Designing a minibinder for an archaeal nicotinamide-nucleotide adenylyltransferase

Target sequence: MAEKEGSARLPALLVGRFQPFHKGHLFMVRRILEDFDSIIIGIGSAQYSHAPRNPYASSERQNMIGRALEEEHIHSYDIIAIEDVGTHSKWVPHVESILPEFDVVFSNDPLTIRLFREKGYEVRELPLERREEYSGTEVRRRIASGEDWEQLVPKAVADYIKEIDGIRRIEETNELEGGQS

Starting binder: MELTKEQAEKQAREGAREIAERFIKEGMEELYDKLVDSYLNMHALGPLTEKEGKKIFKEVEEEYKKEN

Modelled complex:
Amino acid sequence: MAEKEGSARLPALLVGRFQPFHKGHLFMVRRILEDFDSIIIGIGSAQYSHAPRNPYASSERQNMIGRALEEEHIHSYDIIAIEDVGTHSKWVPHVESILPEFDVVFSNDPLTIRLFREKGYEVRELPLERREEYSGTEVRRRIASGEDWEQLVPKAVADYIKEIDGIRRIEETNELEGGQS
Amino acid sequence: MELTKEQAEKQAREGAREIAERFIKEGMEELYDKLVDSYLNMHALGPLTEKEGKKIFKEVEEEYKKEN
């Protein structure tokens, strides 16, 4: 009964596009949960899919994240979609209107850091692991070229991408960009 | 509703102008390229490619500097 009461700590916030969720993201989640009991994972640009920088739909990205975290036995999270609002000065108020209350924001993104700090949030940076390899851009590039991309993402994410024919999705969106590789 | 290419260009120019006015004016000009990448990570460009978005940000930066 009762115990989980009004002294529960607020979650940390991590925002990204997760196109797709990769091992760098998983590393960040694990590091955050060393200091926090729970995390909100905000999926940015949630209204976009089938596009050069946003091949996967919000629901597909939510599945990738959820399966990856459950595979790692991480259960203390919420995944919430955040649509773009056009201007960055309105972005934090937009986030506040759709997310439950949160404590520290974790980000290595200079604009995100600045915008949240301007609204009074504490923002912390995290050490980056293998930044050149662990990026959405590199994962998508390897998928498109047939290089070994599976080692860059959690196994659950790789399995899900194949399940939804996600390799073809990337190939099609890359042709829209003119196909330099 | 999907943005047209023209709507996406307008949105990108407005975002770029806002970044230039706030951060170049505040002495963060050396970080402009990183702020461009940050903006692109926070906002989809709709029908624009990354190359097209970066070109717009570069154009806006040059325009801002000529005006200021």

All structures and outcomes here are computed predictions about the binding interface, not measurements.

1. Binder Q11, in the first helix, rests against target G86, while binder K51, in the third, has no steady contact. Do Q11E and K51E favour or disfavour predicted binding? Prediction: They disfavour it, and the starting binder remains the working design. The variant cannot be placed confidently on the target, so there are no contacts to explain why. Both swaps make the binder more negative, but neither can be singled out.

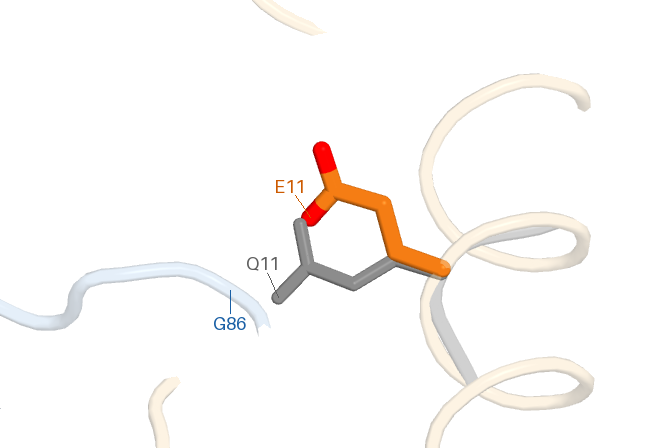
Q11E near target G86, overlaid on the earlier pose, with the old side chain gray, the new one orange and the target blue. In every panel, a dashed line is a polar contact in that particular model; some don't hold up in repeat predictions, and the text doesn't count them.

2. In the binder's second helix, Y39 touches target L111, and M42 lies against target W91, L111 and L115, with a backbone hydrogen bond to target S45. Binder E61 makes no lasting contact. What do Y39F, M42H and E61Y do to predicted affinity? Prediction: They raise it greatly, and all three enter the working design. The binder shifts, and H42 touches target L111 and hydrogen-bonds to T112, while F39 and Y61 have no steady partners. Binder I19 now reaches target L111. Histidine's polar ring may suit this partly polar site, though the credit belongs to the set.

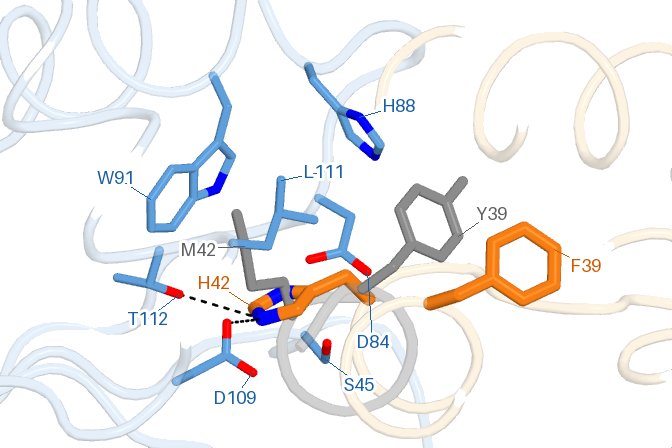
M42H and Y39F, with target S45, W91, L111 and T112.

3. Binder R22 lies along target R114 and L115 and forms a salt bridge with E118. Binder L40 touches target R53, and binder N41 hydrogen-bonds to target R17, R53 and S45. Is the R22M, L40M, N41G variant predicted to bind more tightly or more loosely than the working design? Prediction: More loosely, so it is set aside. M22 touches target L111 and R114 but cannot form the salt bridge. M40 stays against target R53, while G41 only grazes its former partners. Losing polar links at two sites probably accounts for the drop.

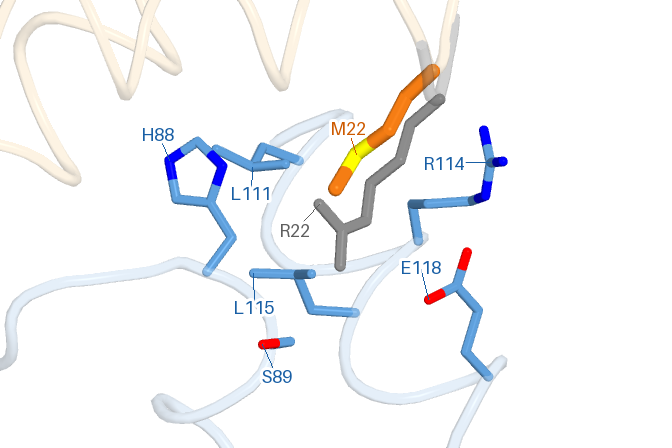
R22M, with target L111, R114, L115 and E118.

4. Binder E18 touches target T87 and hydrogen-bonds to H88, while binder L45, in a loop, has no steady partner. Do E18D and L45N favour or disfavour predicted binding? Prediction: They favour it strongly, and both are carried forward. The shorter D18 keeps only a simple contact with target H88. N45 settles against target Y48 and A51 and hydrogen-bonds to N54, and binder H42 gains hydrogen bonds to target S45 and D84. The newly engaged loop is the likelier source of the gain, although neither swap is tested alone.

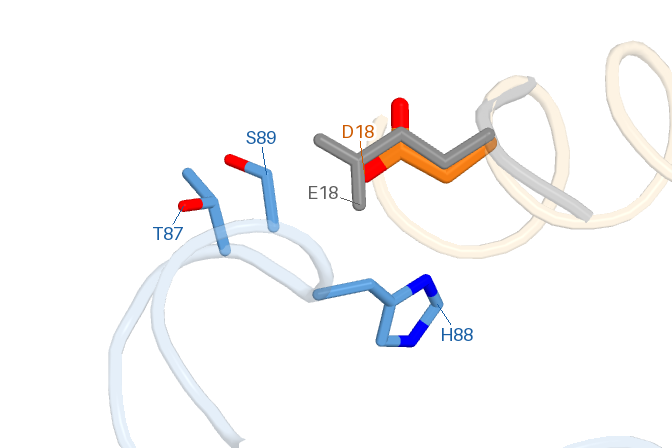
E18D, with target T87, H88 and S89.

5. Binder F23 sits against target L111 and R114, and binder L31 just brushes target P110. What do F23D and L31R do to predicted affinity? Prediction: They lower it sharply, and neither is kept. Neither new side chain finds a steady partner, and binder R22 loses its hold on target R114 and L115. Charged groups are costly to shield from water, so they probably fit poorly beside this leucine and proline.

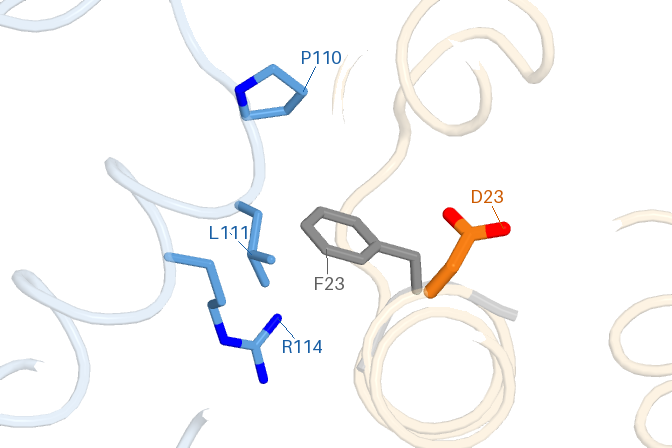
F23D, with target P110, L111 and R114.

6. Binder D37 forms a salt bridge with target R53, and binder H42 hydrogen-bonds to target S45 and D84. Is the D37W, H42Y variant predicted to bind more tightly or more loosely? Prediction: Neither; it binds about as well, and the working design stands. W37 only skims target R53 and T137. Y42 lies against target H88, W91, L111 and L115 and hydrogen-bonds to T112. This broad aromatic contact may offset the lost polar links.

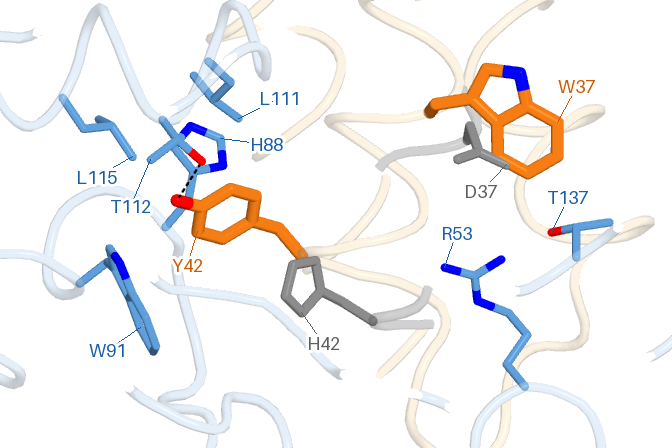
H42Y and D37W, with target R53, H88, W91, L111, T112 and L115.

7. Binder R22 spans target R114, L115 and E118, binder F23 touches target L111 and R114, and binder L40 meets target R53. Do R22A, F23D and L40Y favour or disfavour predicted binding? Prediction: They strongly disfavour it and are dropped. No reliable arrangement of the complex emerges. Alanine lacks arginine's reach and charge, and F23D repeats a swap from variant 5, so a weakened first-helix contact is plausible, though L40Y may contribute.

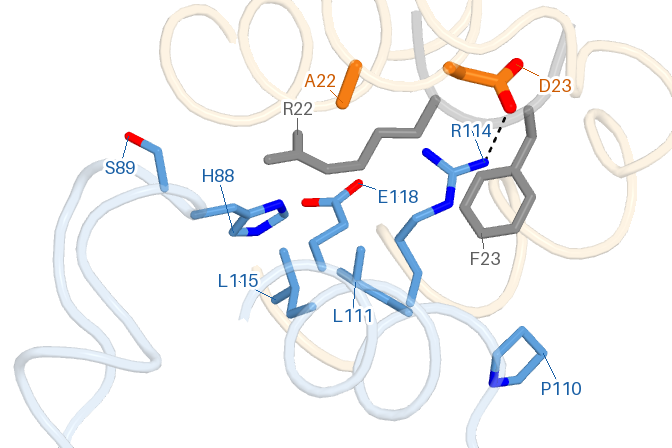
R22A and F23D, with target L111, R114, L115 and E118.

8. Binder K34 touches target P110, binder N41 hydrogen-bonds to target R17, R53 and N54, and binder N45 also bonds to target N54. What do K34R, N41W and N45V do to predicted affinity? Prediction: They lower it greatly, so the working design is unchanged. The binder moves, and R34 adds a hydrogen bond to the backbone of target N108. W41 lies against target G16 and R17, and V45 against target Y48, both without hydrogen bonds. These polar target loops probably suit small amides better than bulky or greasy groups.

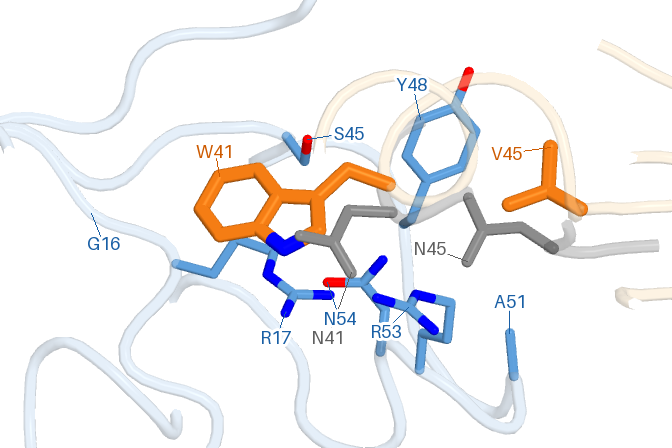
N41W and N45V, with target G16, R17, Y48, R53 and N54.

9. Binder D18 touches target H88, and binder K51 has no steady contact. Is the D18E, K51E variant predicted to bind more tightly or more loosely? Prediction: More tightly, and it becomes the working design. The restored E18 touches target T87 and hydrogen-bonds to the backbone of H88 and S89, as well as to the S89 side chain. Binder H43 also gains a hydrogen bond to target H88. Since E51 has no steady partner, glutamate's extra reach at 18 is the likelier explanation. K51E, also present in variant 1, appears tolerable here.

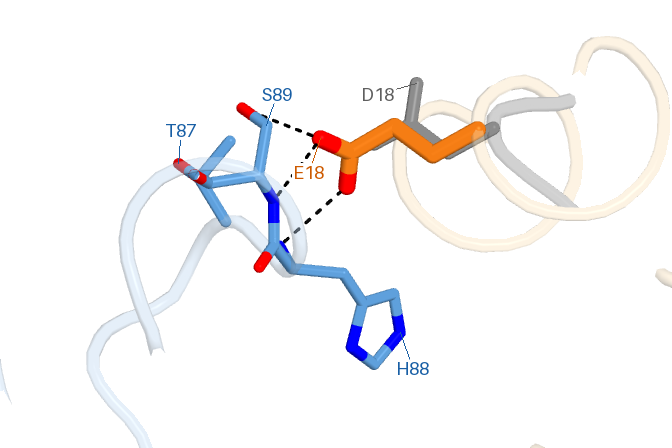
D18E, with target T87, H88 and S89.

10. Binder F23 touches target L111 and R114, and binder E26, in a loop, forms a salt bridge with that arginine. Do F23M and E26M favour or disfavour predicted binding? Prediction: They do neither, and are not adopted. M23 has no steady contact, but M26 lies against target R114. Binder M28 joins it there, and binder L35 reaches target L111. These nonpolar contacts may compensate, suggesting that neither the ring nor the salt bridge is indispensable.

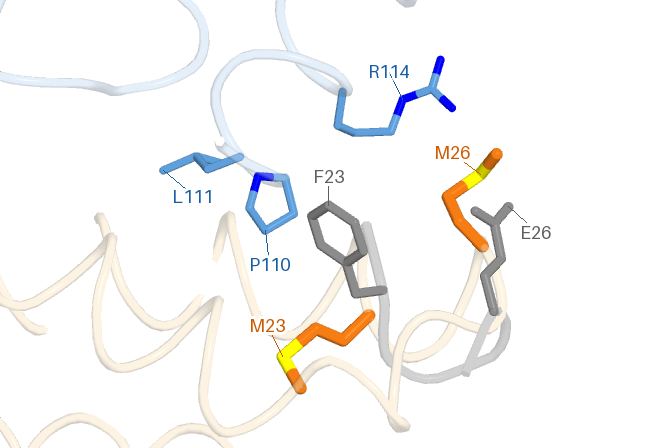
F23M and E26M, with target P110, L111 and R114.

11. Binder E18 hydrogen-bonds to target H88 and S89, while binder N45 touches target Y48 and A51 and bonds to N54. What do E18M and N45L do to predicted affinity? Prediction: They lower it sharply, and both are discarded. The binder's position on the target becomes uncertain. Both swaps replace hydrogen-bonding groups with nonpolar ones, which probably loosens two separate anchors at once.

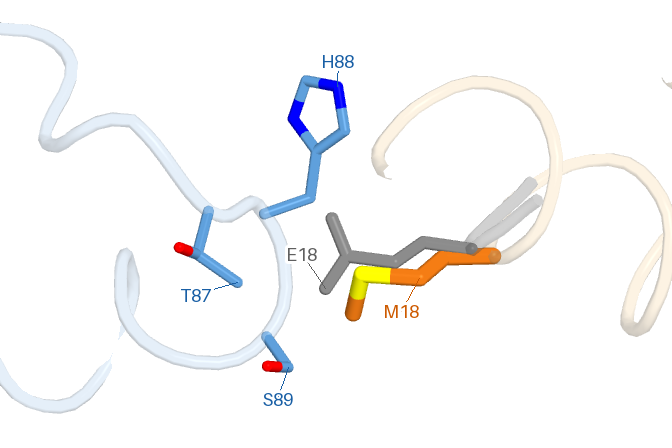
E18M overlaid on the earlier pose, with target T87, H88 and S89.

12. Along the binder's first helix, G15 grazes target H88, E18 bonds to target H88 and S89, and R22 pairs with target E118. Is the G15N, E18R, R22L variant predicted to bind more tightly or more loosely? Prediction: More loosely, so the working design stays. N15 hydrogen-bonds to the backbone of target G86 and H88, R18 takes over the salt bridge to target E118, and L22 keeps contact with target R114. These links apparently fail to replace the glutamate's bonds and the lost contacts of binder H42 and H43 with target H88.

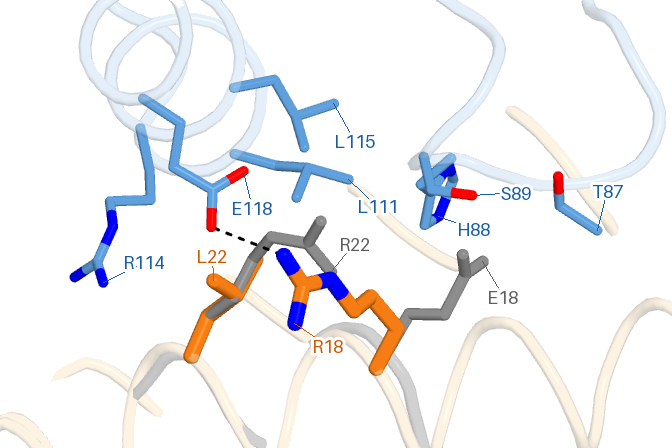
R22L and E18R, with target H88, S89, R114 and E118.

13. Binder Q11 touches target G86, binder G15 lies close to target H88, and binder D37 pairs with target R53. Do Q11N, G15Q and D37K favour or disfavour predicted binding? Prediction: They strongly disfavour it, and none is kept. Without a dependable model of the complex, the cause is uncertain. K37 would put a positive charge near the target's arginine, which may cost more than the neutral tryptophan of variant 6, and Q15 might crowd target H88.

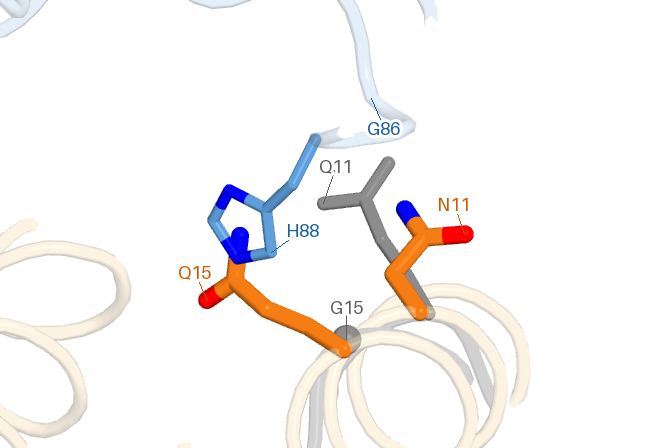
G15Q and Q11N overlaid on the earlier pose, with target G86 and H88.

14. Binder I19 rests on target L111, and binder E26 pairs with target R114. What do I19K and E26N do to predicted affinity? Prediction: They lower it greatly and are left behind. The binder finds no convincing placement. The salt bridge at 26 was dispensable in variant 10, so a charged lysine against the target's leucine is the stronger suspect, though it is not isolated.

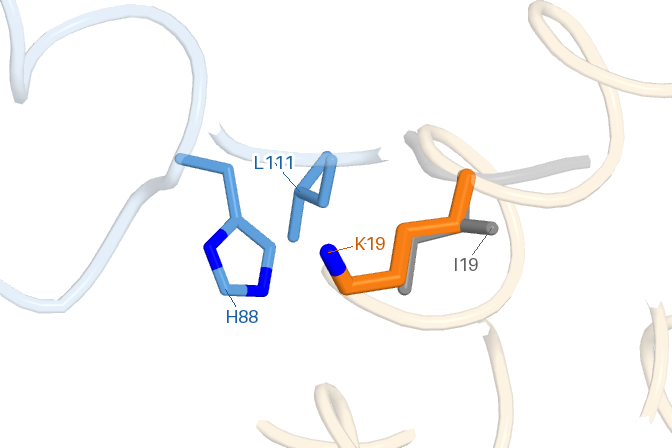
I19K overlaid on the earlier pose, with target H88 and L111.

15. Binder E18 hydrogen-bonds to target H88 and S89, and binder E26 forms its salt bridge with target R114. Is the E18I, E26N variant predicted to bind more tightly or more loosely? Prediction: Much more loosely, leaving the working design in place. I18 merely touches target H88, and N26 hardly reaches target R114. Isoleucine probably suits this polar spot less well than either acidic residue, and asparagine offers little of the contact that methionine supplied at 26.

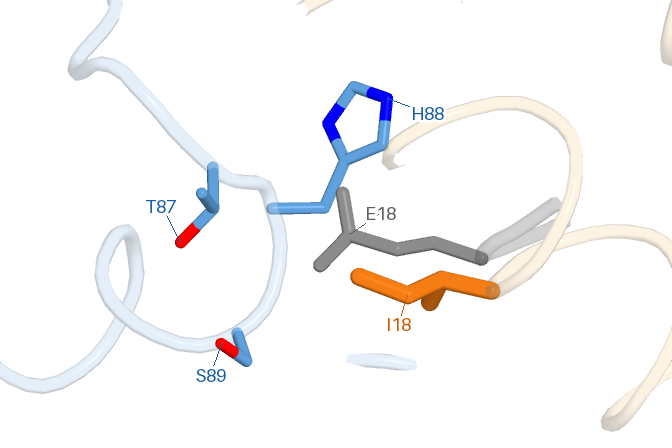
E18I, with target T87, H88 and S89.

16. Binder E18 bonds to target H88 and S89, binder S38 to target D109, and binder H43 to target H88. Do E18Y, S38A and H43Y favour or disfavour predicted binding? Prediction: They strongly disfavour it and are not retained. Y43 preserves a hydrogen bond to target H88. Y18 lies against target H88, S89 and L115 without forming one, and A38 only brushes target D109 and L111. The added bulk seemingly cannot replace the polar links at 18 and 38.

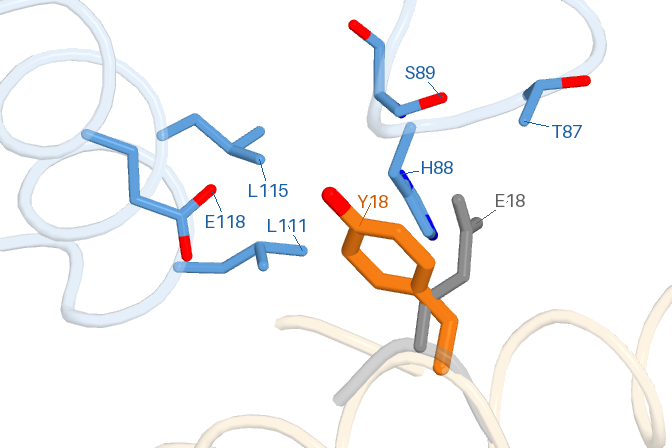
E18Y, with target H88, S89 and L115.

17. Binder R22 bonds to target R114 and pairs with E118, while binder E26 pairs with target R114. What do R22P and E26P do to predicted affinity? Prediction: They lower it sharply, and neither is adopted. P22 keeps only a contact with target R114, P26 has no steady partner, and binder F23 leaves target L111. Both salt bridges disappear, and proline, lacking a backbone amide hydrogen, may also distort the first helix.

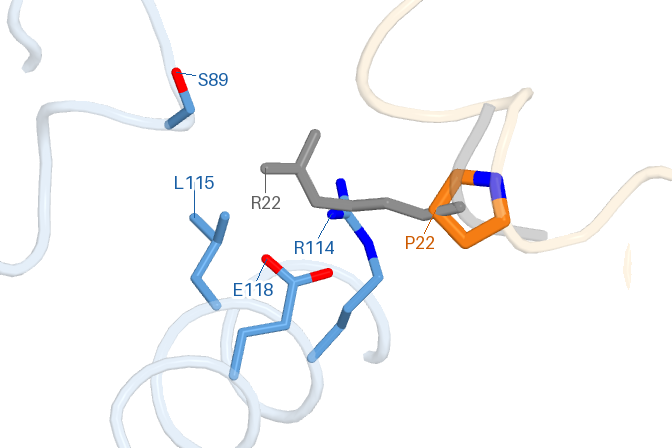
R22P, with target R114, L115 and E118.

The best design overall is variant 9, which differs from the start by Y39F, M42H, L45N, K51E and E61Y. Its interface is modelled with confidence, and it is predicted to bind far better than the starting binder.

Final binder: MELTKEQAEKQAREGAREIAERFIKEGMEELYDKLVDSFLNHHANGPLTEEEGKKIFKEVYEEYKKEN

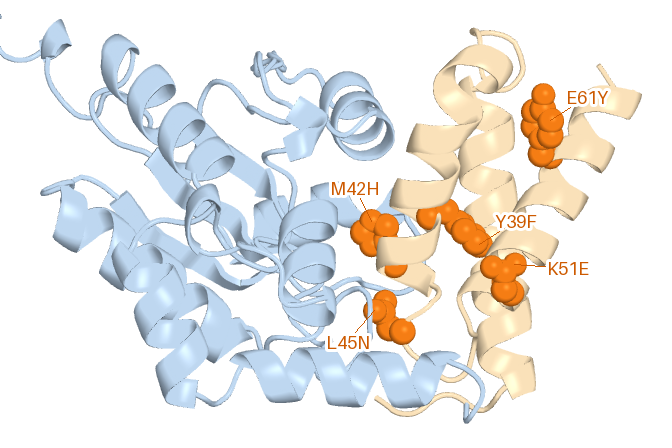
The final complex, with the target pale blue, the binder pale orange and the changed side chains as orange spheres.

Because the swaps come in groups, the preferences at individual positions are inferences. On the binder's first helix, the predictions favour glutamate at 18 to hydrogen-bond with target H88 and S89, and arginine at 22 to span target R114, L115 and E118. Near target L111 they favour nonpolar side chains at binder 19 and 23. Binder 26 can meet target R114 with glutamate or, alongside F23M, with methionine.

On the second helix and the following loop, the predictions favour asparagines at binder 41 and 45 for the target's polar loops around R17, R53 and N54. Histidine at binder 42 suits target S45 and D84, while tyrosine there, paired with D37W, does about as well through different contacts. Binder D37 and S38 add polar links to target R53 and D109.

The predictions argue against charges at binder 19 and 23, nonpolar or positive residues at 18, and a positive charge at 37. They also disfavour proline in the first helix and replacing the asparagines at 41 and 45 with side chains that give up their hydrogen bonds.